# Designing a minibinder for the toxin RelE

The target is the addiction module toxin RelE from Spirochaetaceae.

Target sequence: MTIIKRKTVEEYISLYPAAEPGLRVWLKVNQRSIFHNIMELKKAYPFADNLKGSDYICINLKGNDFRLIVRYTWGKTVFVIDFLPHAEYTKKYC

Starting binder: SKSLRFAVLFVRLYQKFENIVSMIKKGESDKKIKEYIKKASKKYPEFADDFEIVYKKAKEAKKGESIYKVLYDAGEELFDKVEELLKNQ

Structure prediction before any mutation:
Amino acid sequence: MTIIKRKTVEEYISLYPAAEPGLRVWLKVNQRSIFHNIMELKKAYPFADNLKGSDYICINLKGNDFRLIVRYTWGKTVFVIDFLPHAEYTKKYC
Amino acid sequence: SKSLRFAVLFVRLYQKFENIVSMIKKGESDKKIKEYIKKASKKYPEFADDFEIVYKKAKEAKKGESIYKVLYDAGEELFDKVEELLKNQ
């Protein structure tokens, strides 16, 4: 996948140092691999799912501690939208 | 595809490493962690030694930032190992 707003991930790592290993794994996976639909993504990230009422995808990182919000153009690109702890995710998106 | 097989294997194995580190951070008993590693090693026998190494290094790192470095370094080594494993397929 081509990753858009990749530099924003470094800002998230600075803000949440405990999330660094999981975020860097996600970056390496998407640089190395192409996902053609949500079913393929779910094979690698089983708890990845659509955010209700949107085309955004929510991916759990570091168990349930963090949420990565992204938008895939399947087979092509992924756009980094947001990254936040579970509590902040619940306030903002639920 | 080769791309999907890599992503599935690598992420699934990395999540096992992350769980081992999480169990150590939470103070889970050695017995409980060793049972987890035994199950993971049965499912992924080629990575059994890698699970044991993560366990040992994470225990030695104790509290603090060094435990995340163990996980980061293990993830880097795992990426290369999975790449190499799948090159022969």

All structures and binding outcomes here are computed predictions, not laboratory measurements.

## Helices 1 and 4 against the target

The first variant carries F10M, Y68H and L71F. Computationally, it binds less well than the starting design, which remains the current lead. In helix 1, F10 covers the target's V25 and V29, whereas methionine keeps only V29. In helix 4, histidine gives up Y68's packing against target A18 and K62 and only grazes P17, while F71 still meets P21. Thinner nonpolar packing may explain the loss.

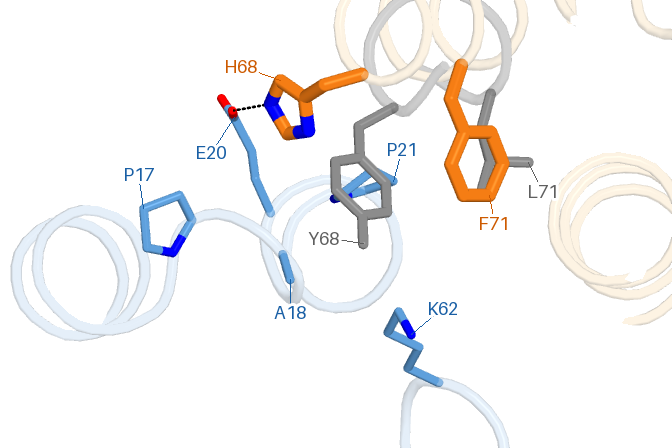
Y68H and L71F near target P17, A18, P21 and K62, with old side chains gray, new ones orange and target residues blue. The close-ups each come from a single predicted structure, whose polar contacts are dashed; the text follows the consensus of the predictions, so the two can differ.

Benchmarked against the current lead, a variant with L4A, F6Y and L71I ranks far lower for predicted binding. A4 still touches target F35 and E40, but offers less surface than leucine. Y6 loses F6's contact with target R32, and I71 only brushes P21. The binder's V11 also lets go of target V29 and A44, so the damage may extend beyond the mutated positions.

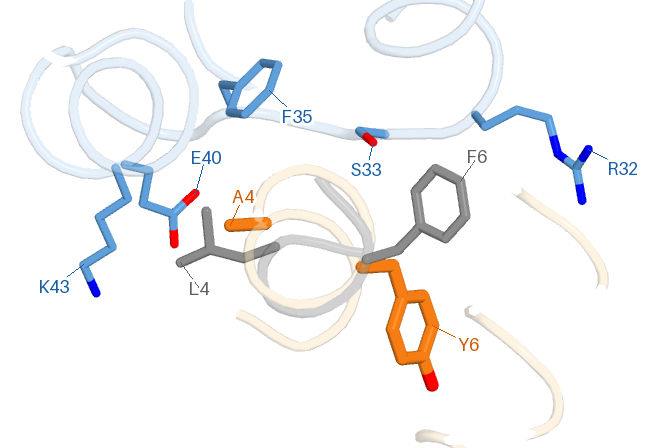
L4A and F6Y near target R32, F35 and E40.

Together, Y14F, S22N and E65N seem to help predicted binding, and this variant becomes the current lead. Without the hydroxyl, F14 keeps target P21 and V25 and adds G22, whose lack of a side chain lets a ring lie close. The other two positions previously had no stable contact. N22 now hydrogen-bonds to target K62, and N65 skims P17. Any of the three could be responsible.

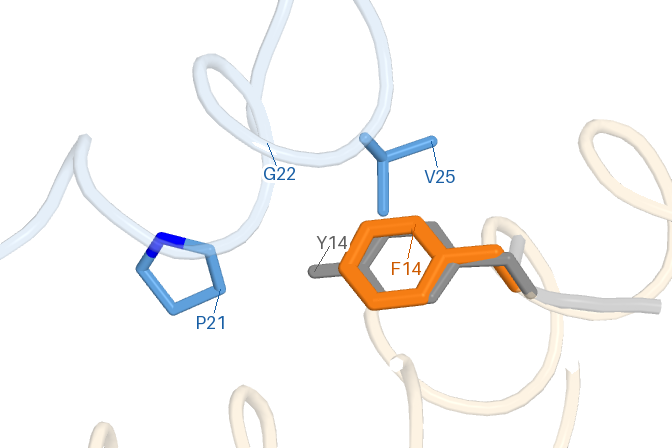
Y14F beside target P21, G22 and V25.

With F6Y and Y68F, the binder is computed to bind far less well than the current lead. F68 preserves the packing on target A18 and K62, but Y6 again leaves R32. Nearby, the binder's A7 loses target F35, and its S3 switches a hydrogen bond from the backbone of target I34 to that of R32. F6Y may unsettle the start of helix 1, although it is never tested alone.

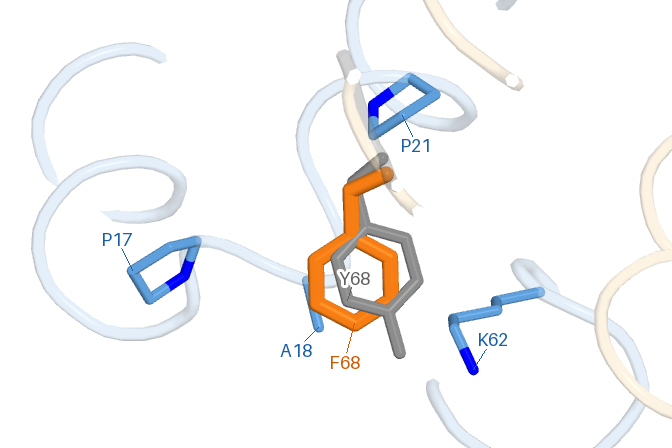
Y68F near target A18 and K62.

## Helix 1 and the surface from F35 to Y45

Against the current lead, the combination of L4N, F14H and N22H ranks much lower in the predictions. N4 hydrogen-bonds to target E40 but gives up leucine's packing there and on F35. H14 keeps target P21 and V25 without G22, and H22 loses the bond to target K62. The new polar contact may be a poor exchange for covering an aromatic ring.

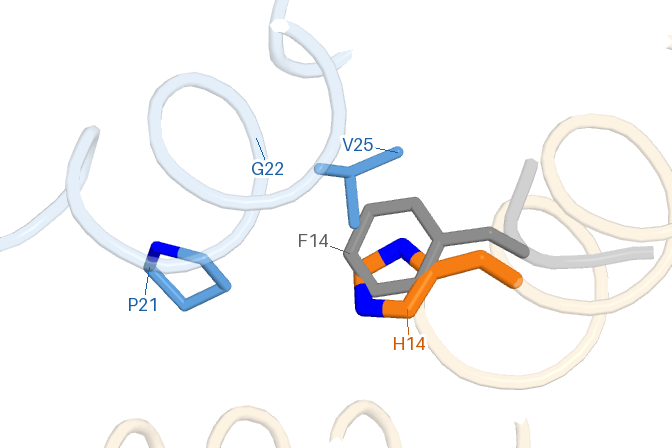
F14H beside target P21, G22 and V25.

A7R, E18Q and E83D appear to hurt predicted binding severely. The binder has no reliable placement, so its new contacts cannot be read. In the current lead, A7 sits against target F35, E18 against target K62, and E83 forms a salt bridge with target R32. A long, charged arginine may not fit where alanine does.

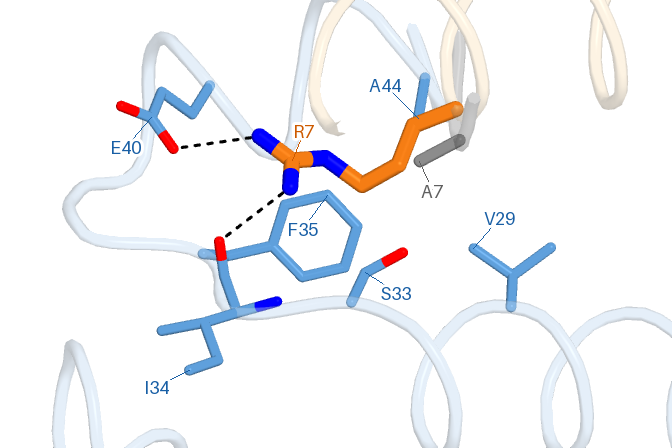
A7R among target V29, I34, F35 and A44.

Computationally, the binder carrying Q15Y, N22T and E83K binds about as well as the current lead, which stays. Y15 packs against target Y45, which glutamine only grazed. T22 drops the hydrogen bond to target K62, and K83 still touches target R32 but replaces the salt bridge with like charges. Either those polar links matter little, or the aromatic contact offsets their loss.

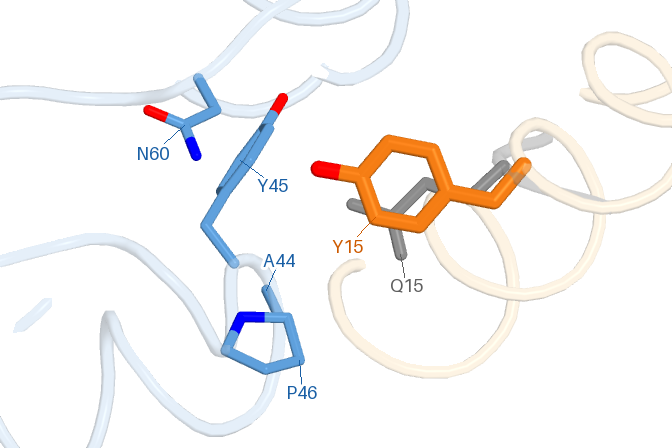
Q15Y near target A44, Y45 and P46.

Compared with the current lead, a variant with L4Y, A7L and N65V ranks far lower for predicted binding. No dependable pose emerges. L4 and A7 both rest on target F35, so enlarging them together could crowd that site. N65 had only a marginal contact with target P17, making its replacement a less likely cause.

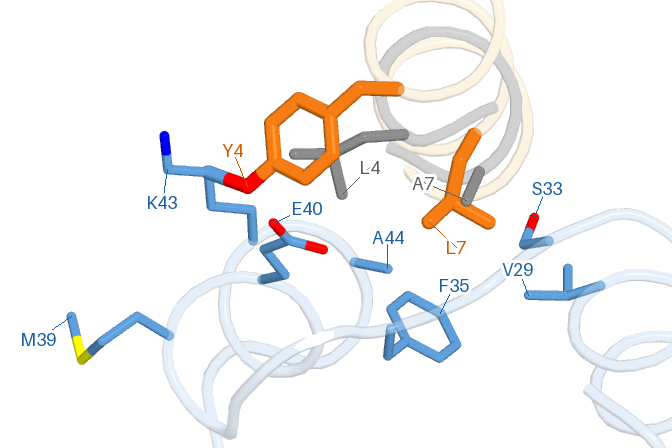
L4Y and A7L around target F35, E40 and A44.

L4A, A7F and L71W seem to weaken predicted binding greatly. Again the pose is too uncertain to read. Both L4 and A7 lay against target F35, and L71 against P21. Charged, aliphatic and aromatic replacements for A7 have now each accompanied a lost pose, which suggests a size limit, although other mutations were always present.

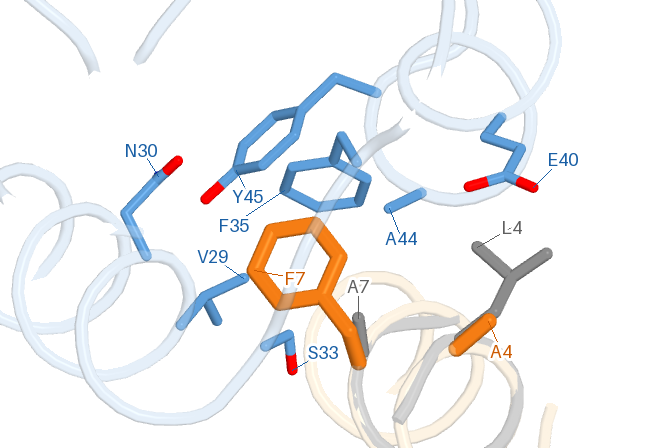
A7F and L4A near target V29, F35 and E40, with the variant laid onto the earlier design's pose.

## The target helix from P17 to R32

The binder carrying F10Y and F17Q is computed to bind better than the current lead and replaces it. Y10 covers target V25 and V29 just as phenylalanine did, and position 17 has no lasting target contact before or after. The binder's E83 regains packing against target R32, but the contacts do not clearly explain the gain.

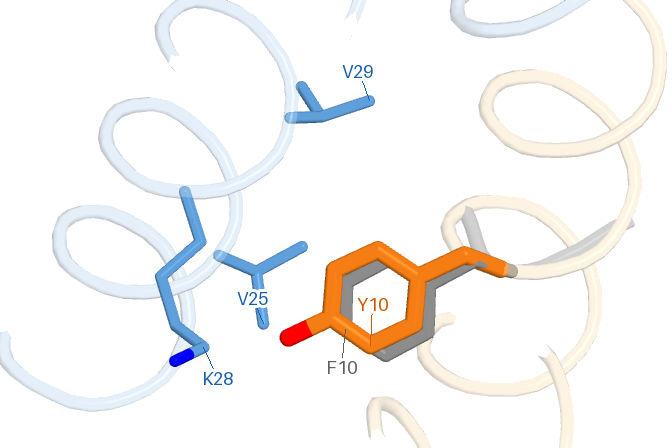
F10Y beside target V25, K28 and V29.

Benchmarked against this new lead, a variant with the binder mutations K62P, Y72V and G75S ranks higher in the predictions and is carried forward. P62 lies in a loop and, like the lysine, makes no stable target contact. V72 keeps tyrosine's contacts with target P21 and R24 and adds E20, while S75 newly grazes V25.

The smaller valine may let helix 4 settle closer, since the binder's N65, Y68 and K69 gain packing on target P17, P21 and E20, respectively. The predicted gain comes even though binder R12 loses its hydrogen bond to the backbone of target K43, and binder E76 its salt bridge to target K28.

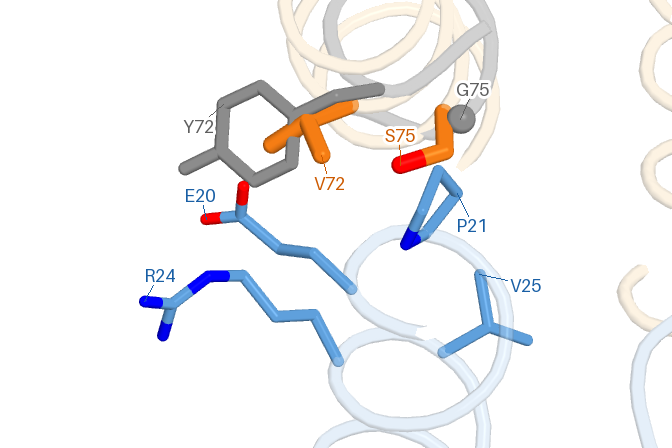
Y72V and G75S near target E20, P21, R24 and V25.

F6M, R12F and F14I together appear to hurt predicted binding. M6 only brushes target R32, and F12 loses arginine's faint contact with K43. I14 keeps target V25 but leaves P21 and G22, perhaps because a branched side chain cannot span them as a flat ring does. The binder's A7 also comes off target F35.

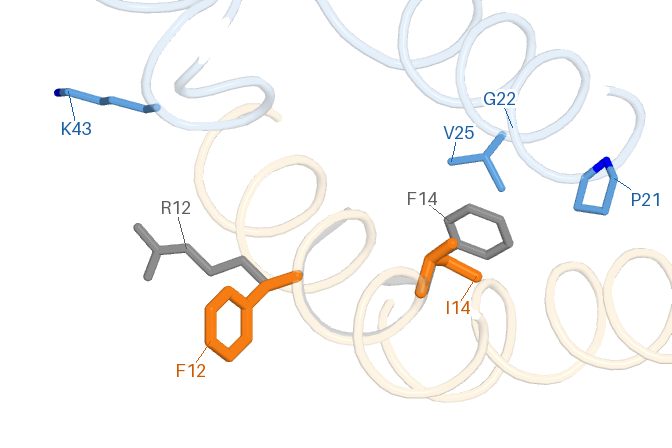
F14I and R12F near target P21, G22, V25 and K43.

Computationally, a variant with K2E, R12Y and F14H binds comparably to the current lead and is not kept. Positions 2 and 12 surrender only marginal contacts, with target R32 and K43. H14 misses target G22 but, unlike isoleucine, holds both P21 and V25. Histidine therefore seems tolerable here, and may not have driven the earlier loss alongside L4N.

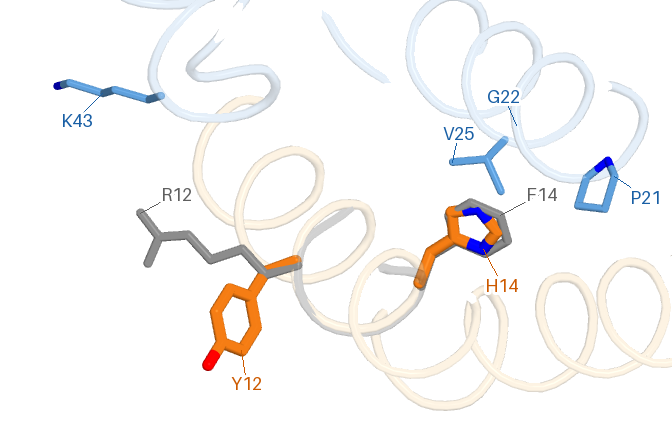
F14H and R12Y near target P21, G22, V25 and K43.

## The edges of the interface

Set against the current lead, F6L, Y68F and E83D together rank about equally for predicted binding, so the lead is unchanged. L6 loses target R32, F68 retains A18 and P21 but not K62, and the shorter D83 keeps the salt bridge to R32 without the packing. This points toward F6Y in the earlier F6Y and Y68F pair, though the background differs. It also suggests that losing R32 contact cannot alone explain the F6Y results.

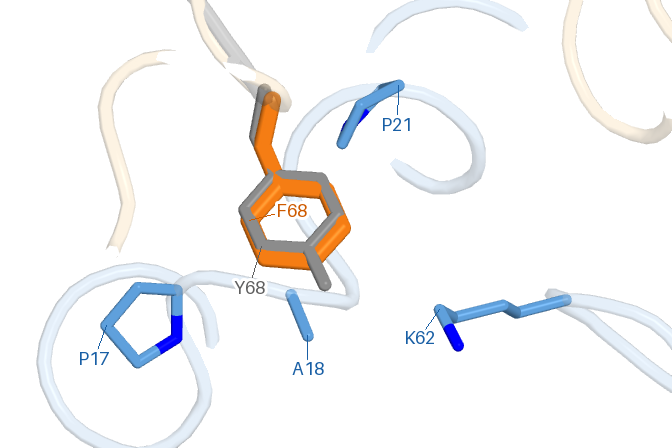
Y68F near target A18, P21 and K62.

S3R, F14H and Y68K seem to lower predicted binding. R3 loses serine's hydrogen bond to the backbone of target I34 and brings a positive charge near R32. H14 again misses target G22. K68 keeps P21 but trades target A18 and K62 for a salt bridge with E20, which the binder's K69 then loses. That bridge is merely reassigned, apparently at the cost of aromatic packing.

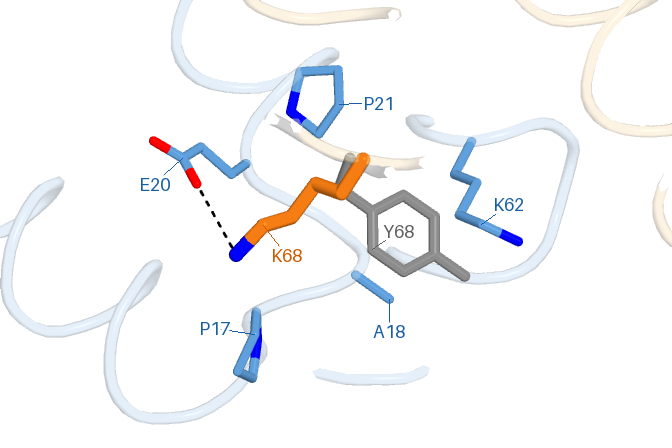
Y68K near target A18, E20, P21 and K62.

With L4R, N22W and V72F, the binder is computed to bind far less well than the current lead. R4 forms a salt bridge with target E40 but abandons F35. W22, like asparagine, only skims target K62. F72 keeps target P21 and R24 but loses E20, and the binder's N65 and K69 lose their packing on P17 and E20. This fits the idea that bulk at 72 holds helix 4 away.

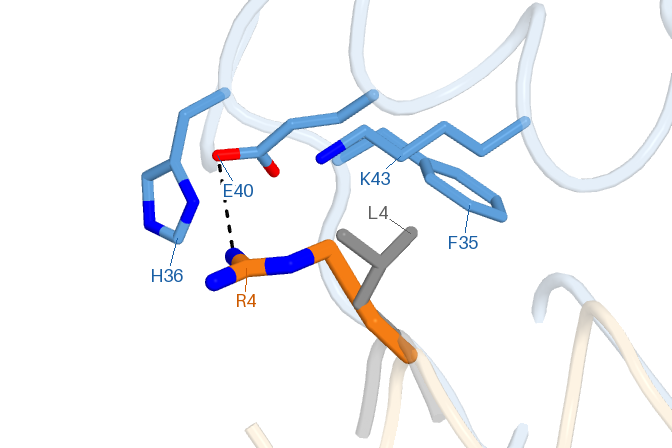
L4R near target F35 and E40.

## The complete interface

The best design carries F10Y, Y14F, F17Q, S22N, K62P, E65N, Y72V and G75S. It has a confidently modelled interface and is predicted to bind far better than the starting design.

Final binder: SKSLRFAVLYVRLFQKQENIVNMIKKGESDKKIKEYIKKASKKYPEFADDFEIVYKKAKEAPKGNSIYKVLVDASEELFDKVEELLKNQ

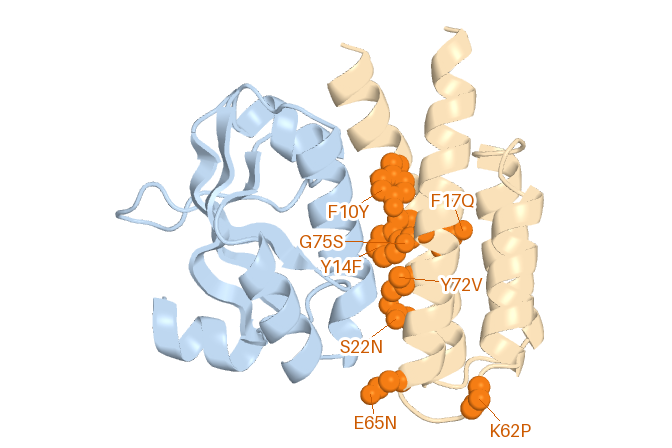
The final complex, with the target pale blue, the binder pale orange and side chains that differ from the start as orange spheres.

## What RelE wants from a binder

The predictions favor nonpolar packing from helices 1 and 4, though no mutation was tested alone. In helix 1, they favor leucine at 4 and a small alanine at 7 against target F35, with S3 hydrogen-bonding to the neighboring backbone. Valines at 8 and 11 cover the target's K43 to Y45 stretch. Rings suit position 10, over target V25 and V29, and position 14, over P21, G22 and V25.

In helix 4, the predictions favor tyrosine or phenylalanine at 68 against target A18 and P21, leucine at 71 against P21, and a compact valine at 72 beside E20 and R24. F79 rests on target K28 and R32 throughout the leads. The binder's K69 and E83 pair with target E20 and R32, but the charge at 83 appears negotiable, as do the side chains at 2 and 12.

The predictions argue against enlarging A7, replacing L4 or L71, placing tyrosine at 6, and restoring a ring at 72. They also disfavor giving up nonpolar packing at 4 or 68 to gain a hydrogen bond or salt bridge.